User: The target is the DUF2969 domain-containing protein from Apilactobacillus: MSKGKKNIEVTLDTQNVNGEEREVLFVGKQEVGFIRQMDEEKFEAVFDEDNVFKAKSLDEGIELLISQYNLHKG

The starting nanobody, numbered sequentially along its chain, is: EVQLVESGGGVVQPGRSLRLSCAASGFSLSNYNNHWVRQAPGKGLEWIGNIGTSGIIVYNPSLKSLVTISRDDSTNTLYLQMNSLRAEDTAIYYCARSRDSYTRDVGYFDYWGKGTLVTVSS

This is the structural model for those sequences.
């Protein structure tokens, strides 16, 4: 059933912007967006000012940003 | 019983490559976040990267060029490929598991292997 899927590889760079810690997501050298933790199970994934998503985990936030990246690619 | 068992460590010369394995039992790697973490002598823990439930691999940007993480679901094994090793890469290498928590905070890792020692020495 499942074919050999290619794993998506990203990097997260922890940055402190005006006292706010955020995880900035990169695909290669391209900055895609960032994720910030609001509470223990509340995260916010920010692709751009018009595309901000709620997430329950860092992993979900990453998935949301990658989905947006793929939709706006090319 | 949940277990993580690292293997593949040893003494290697600078510039060489090494592949570490982490055999998991009592759970499927595909259902959790699985991490590689290292600790150099006298230093704190340094997160290397992880592979999550979606299959997305996340790396520490300072180590991205040196390592490759992969997972074989059929053998329930996590791998860490390390290249161009240097003396500063001497460390105990651990694999660890977390649920849906923040991937870099080791306080959220619920199970750890015992570690495997990698010594990079000429």
């Amino acid at each position: 059933m499942s074919k050999g899927k290619k794993n998506i590889e990203v990097t997260l760079d922890t940055q402190n912007v005006n006292g706010e810690e955020r995880e900035v997501l990169f695909v290669g050298k391209q900055e895609v967006g960032f994720i910030r933790q609001m509470d223990e199970e509340k995260f916010e994934a920010v692709f751009d000012e018009d595309n901000v998503f709620k997430a329950k985990s860092l992993d979900e936030g990453i998935e949301l940003l990658i989905s947006q990246y793929n939709l706006h690619k090319g | 019983e949940v277990q993580l068992v690292e293997s593949g460590g040893g003494v290697v010369q600078p510039g060489r490559s090494l592949r570490l394995s982490c055999a998991a039992s009592g759970f499927s790697l595909s259902n959790y976040n699985n991490h590689w973490v290292r600790q150099a002598p006298g230093k704190g823990l340094e997160w290397i990267g992880n592979i999550g439930t979606s299959g997305i691999i996340v790396y520490n940007p300072s180590l991205k060029s040196l390592v490759t993480i992969s997972r074989d679901d059929s053998t329930n094994t996590l791998y860490l490929q390390m290249n161009s090793l240097r003396a500063e890469d001497t460390a105990i290498y651990y694999c660890a598991r977390s649920r849906d928590s923040y991937t870099r905070d080791v306080g959220y890792f619920d199970y750890w292997g015992k570690g495997t020692l990698v010594t990079v020495s000429s």

Every structure and binding effect discussed here comes from prediction, not measurement.

The first step is S54R+T103E. The binder's S54, in CDR2, hydrogen-bonds to target E63, while T103, in CDR3, grazes target L58 and D59. Quick sanity check: gain, loss, or wash?

Advisor: A predicted loss, so the starting design remains the baseline. No reliable pose emerges. The new glutamate may be repelled by target D59, but either swap could be responsible.

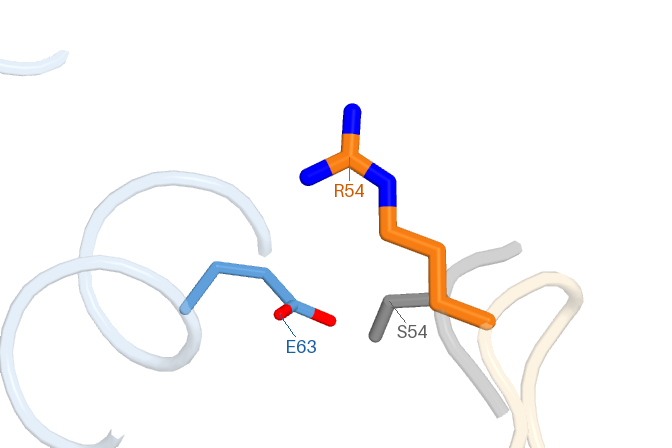
S54R beside target E63, with the old side chain gray, the new one orange and target residues blue. In every panel, a dashed line is a polar contact in that particular model; the description keeps to bonds found in a majority of the models.

User: The binder's N33, in CDR1, hydrogen-bonds to target D59, while D105, in CDR3, has no lasting contact. How does N33Y+D105P look for binding?

Advisor: Poor; predicted binding deteriorates, and the binder's placement is uncertain. Tyrosine may be too bulky to preserve that hydrogen bond, or proline may distort CDR3.

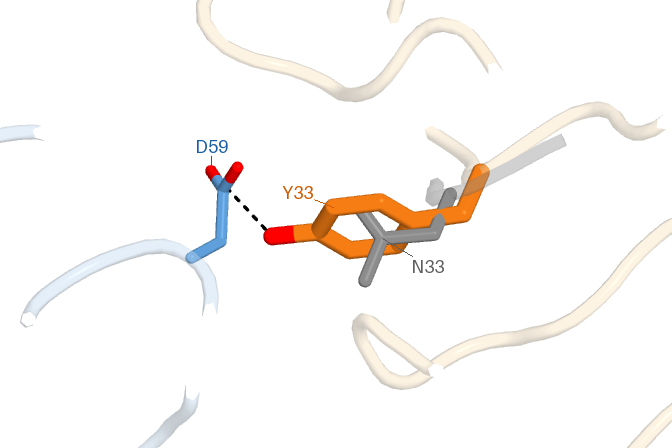
N33Y beside target D59.

User: In CDR2, Y59 rests against target E9, hydrogen-bonds to it, and pairs backbones with target V10. Can you tell me whether Y59F damages the interface?

Advisor: No, it likely benefits binding, and it becomes the baseline. F59 keeps the packing and backbone pairing, and binder I56 gains contact with target I8. The hydroxyl's bond to E9 seems dispensable, perhaps because water satisfies that glutamate just as well.

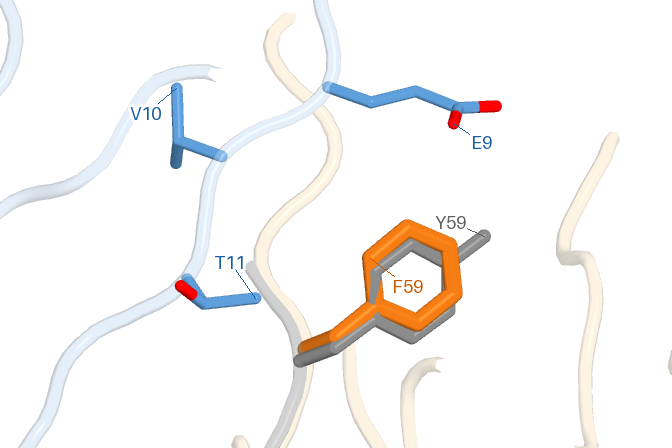
Y59F with target E9, V10 and T11.

User: Binder S54 lies against target E63, and Y102, in CDR3, against the target's helical L58, D59 and I62. Is S54G+Y102N a gain, loss, or wash?

Advisor: A large predicted loss, with no dependable pose. Both swaps remove material facing the helix, which plausibly costs packing, though their effects can't be separated.

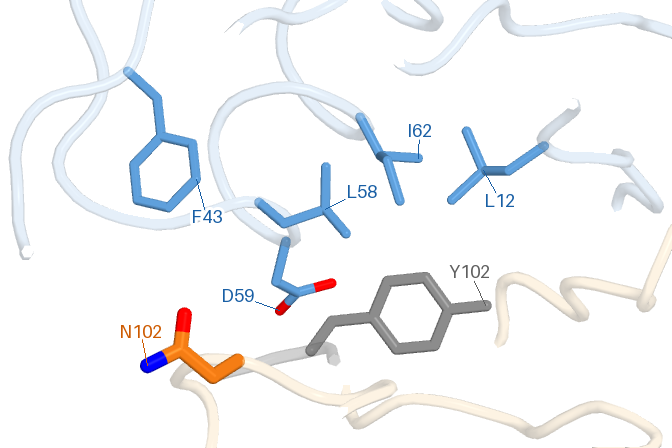
Y102N superimposed on the earlier pose, with target L12, F43, L58, D59 and I62.

User: I56, in CDR2, nestles among target I8, V10, I62, E63 and I66. How does I56W look?

Advisor: Very poor; computed binding deteriorates sharply, and no clear binding mode remains. Isoleucine occupies a mostly hydrophobic groove between the target's strand and helix, where tryptophan is probably too big.

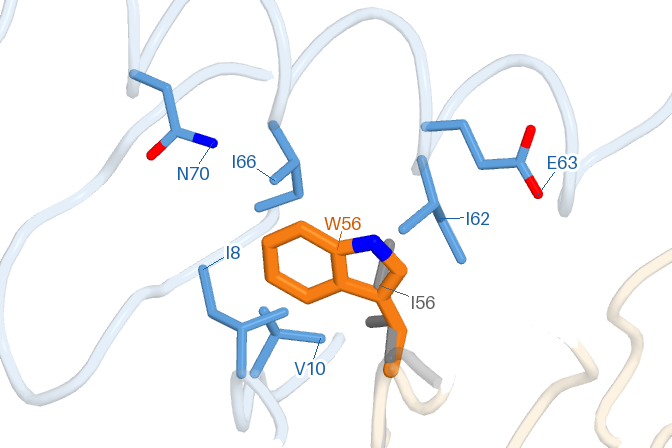
I56W superimposed on the earlier pose, with target I8, V10, I62, E63, I66 and N70.

User: R104, in CDR3, hydrogen-bonds to target T14 and forms a salt bridge with target E23. Does R104S damage the interface?

Advisor: Yes, binding is expected to suffer. The new contacts are uncertain, but a short, neutral serine cannot replace the salt bridge, which may explain the loss.

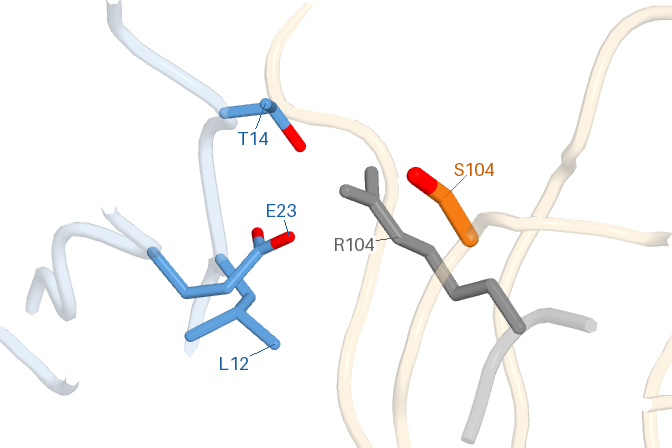
R104S with target L12, T14 and E23.

User: Binder F59 touches target E9 and pairs with V10's backbone, while binder T103 has no persistent contact. Quick check on F59Y+T103G: gain, loss, or wash?

Advisor: A heavy predicted loss, without a trustworthy pose. Tyrosine was already less favored at 59, and glycine may add to the cost by loosening CDR3.

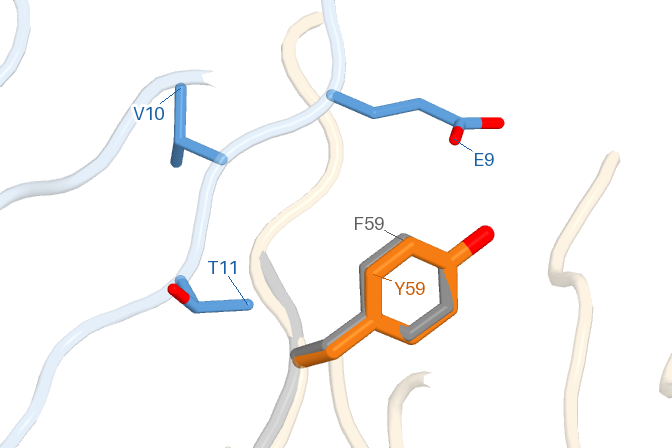
F59Y superimposed on the earlier pose, with target E9, V10 and T11.

User: How does F59Y+R104Y look? It changes the ring against target E9 and the arginine that reaches target T14 and E23.

Advisor: Very poor; modelled binding falls steeply, and the binder can't be placed reliably. Restoring the hydroxyl probably compounds the loss of positive charge opposite E23.

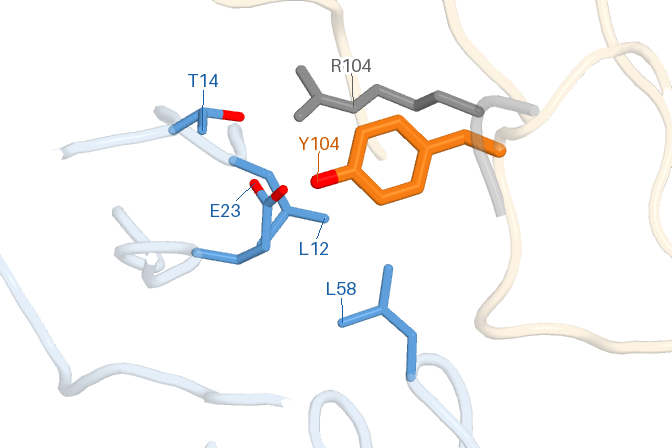
R104Y superimposed on the earlier pose, with target L12, T14, E23 and L58.

User: In CDR3, S101 only brushes target D59, and R104 still engages target T14 and E23. Would S101G+R104K damage the interface?

Advisor: No, binding is predicted to benefit, and both swaps join the baseline. K104 keeps arginine's partners, lies against target L12 and hydrogen-bonds to its backbone. G101 skims target S57, L58 and D59. Elsewhere, binder N33 bonds to target D59, binder K64 meets target E9, and binder Y102 bonds to target E40's backbone. Lysine may fit more neatly, or glycine may let the loop settle; neither is tested alone.

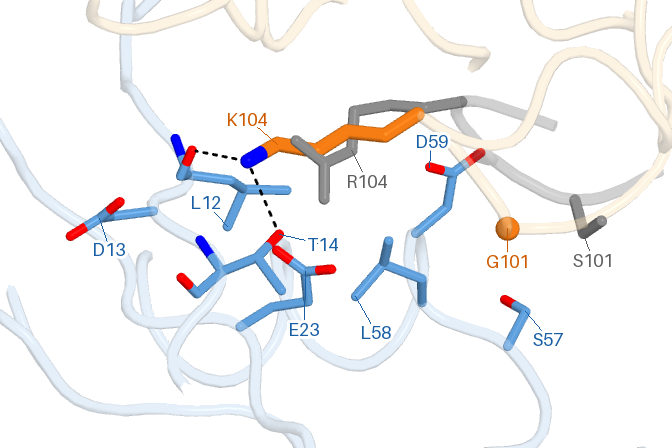
S101G+R104K with target L12, D13, T14, E23, S57, L58 and D59.

User: I51, in CDR2, grazes target N7, and binder G101 lightly meets target S57, L58 and D59. I51V+G101V: gain, loss, or wash?

Advisor: A computed loss. V51 has no steady contact, and V101 only brushes S57 and D59. Binder K64, Y102 and T103 lose contacts with target E9, E40 and L58, respectively. A branched residue at 101 might shift CDR3, though I51V could contribute.

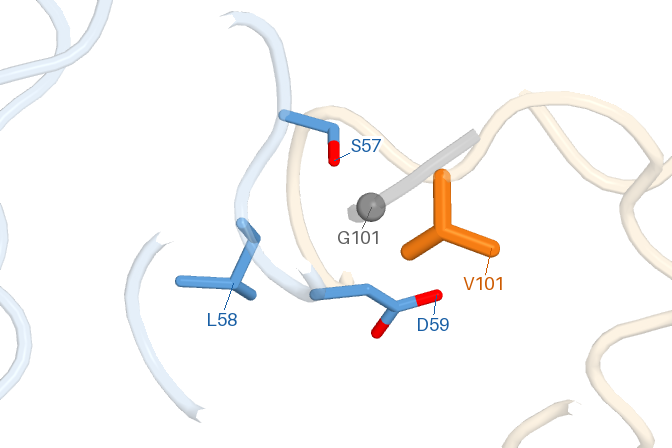
G101V with target S57, L58 and D59.

User: Binder N33 hydrogen-bonds to target D59. How does N33K look for binding?

Advisor: Poor; predicted binding weakens. K33 presses against D59 and forms a salt bridge, but binder S54 and I56 lose their packing against target E63 and V10, respectively. The longer side chain may nudge CDR2 away, costing more than the charge pair returns.

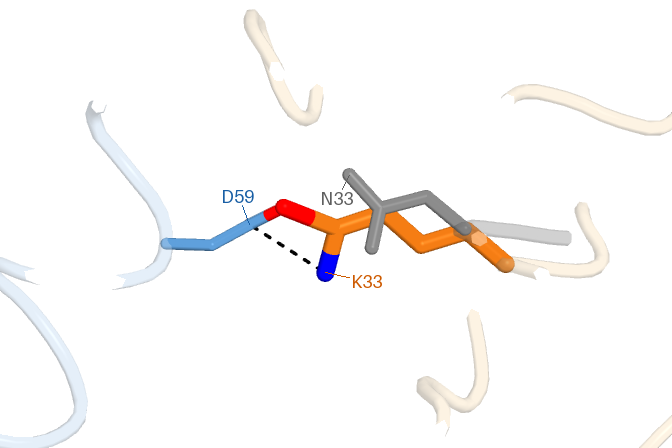
N33K beside target D59.

User: Binder K104 engages target L12, T14 and E23. Can you tell me whether K104G damages the interface?

Advisor: Yes, predicted binding suffers badly. Glycine holds none of those partners, and binder Y102 loses its bond to target E40. The lysine apparently anchors CDR3 to the target's strands.

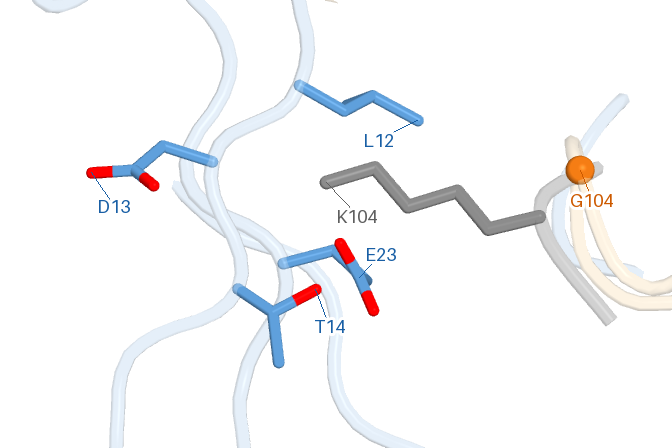
K104G with target L12, D13, T14 and E23.

User: In CDR2, G55's backbone hydrogen-bonds to target N7, and F59 lies along target E9 and V10. Quick check on G55E+F59S: gain, loss, or wash?

Advisor: A large predicted loss, leaving no convincing pose. Serine gives up the aromatic packing, while glutamate may strain a turn suited to glycine and adds negative charge near an acidic surface.

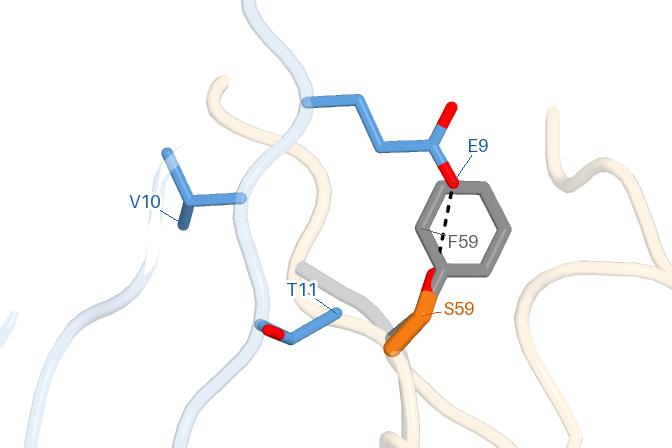
F59S with target E9, V10 and T11.

User: Also in CDR2, G52 has no stable contact, while S54 touches and hydrogen-bonds to target E63. How does G52L+S54K look?

Advisor: Promising: modelled binding improves, making this the baseline. L52 rests against target D59, and K54 lies along E63 and forms a salt bridge with it. The backbones of binder G101 and Y102 now bond to D59, and binder I56 regains target I8, although binder K64's packing with target E9 and Y102's bond to target E40 disappear. Filling a gap and matching the helix's charge may both help. Arginine at 54 accompanied a loss earlier, but it came with T103E, so that doesn't rule out a benefit from positive charge.

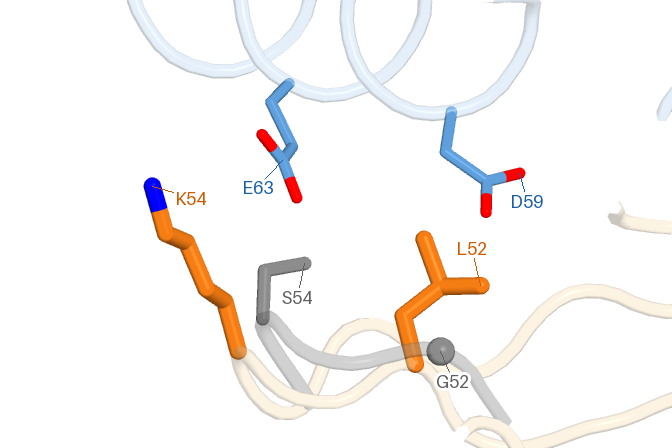
G52L+S54K with target D59 and E63.

User: Binder K104 now hydrogen-bonds to target T14 and pairs with target E23. Would K104I damage the interface?

Advisor: Yes, binding is expected to suffer greatly, and the pose becomes uncertain. Hydrophobic bulk seems no substitute for a long, positively charged side chain, consistent with the serine and glycine results.

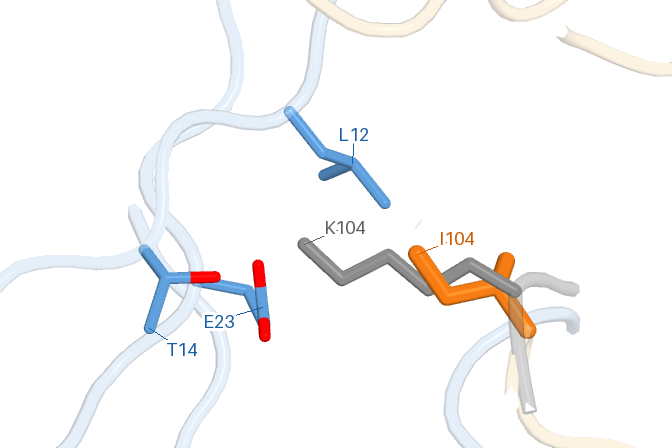
K104I superimposed on the earlier pose, with target L12, T14 and E23.

User: Binder F59 touches target E9 and pairs backbones with V10 and L12, while binder G101's backbone bonds to target D59. F59W+G101P: gain, loss, or wash?

Advisor: A large computed loss, with no well-defined placement. Proline lacks an amide hydrogen and restricts the loop, while tryptophan may crowd the paired strands. Either could explain it.

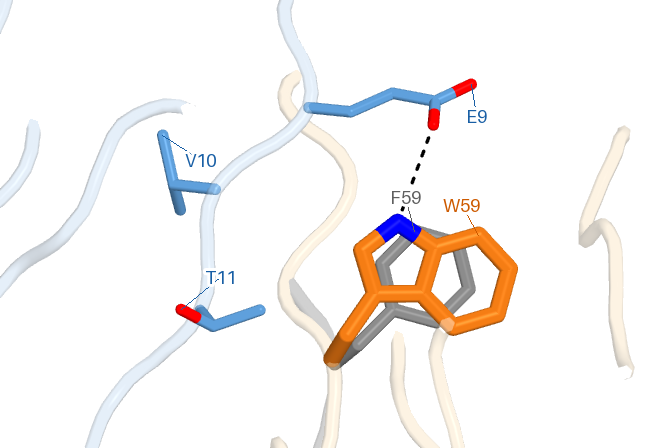
F59W with target E9, V10 and T11.

User: Which design comes out best, and what does this target want from a binder?

Advisor: The best carries G52L+S54K+Y59F+S101G+R104K: EVQLVESGGGVVQPGRSLRLSCAASGFSLSNYNNHWVRQAPGKGLEWIGNILTKGIIVFNPSLKSLVTISRDDSTNTLYLQMNSLRAEDTAIYYCARSRDGYTKDVGYFDYWGKGTLVTVSS

Its predicted binding is far better than the starting design's, with moderate confidence in the modelled interface.

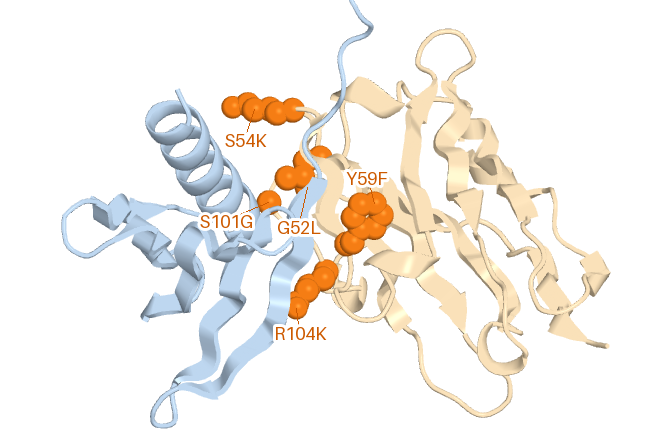
The final complex, with the target pale blue, the binder pale orange and the changed side chains as orange spheres.

The predictions favor a CDR2 that extends the target's sheet, with binder I57 and F59 pairing backbones with target I8, V10 and L12. Alongside, binder I56 fills the groove between strand and helix, and V58 covers target V10 and L12. Phenylalanine is preferred over tyrosine at 59.

Against the target's acidic helix, they favor asparagine at binder 33 and a CDR3 whose residues 101 to 103 hydrogen-bond to target D59. The binder's L52, K54 and G101 suit this face too, though each arrived with another swap. Binder 104 needs a long, positive side chain, such as lysine, to reach target T14 and E23.

They disfavor a neutral residue at 104, tryptophan at 56 and longer side chains at 33, even one that adds a salt bridge. Paired swaps also suggest caution about replacing G55, shrinking F59 or Y102, changing T103, or stiffening CDR3 with valine or proline.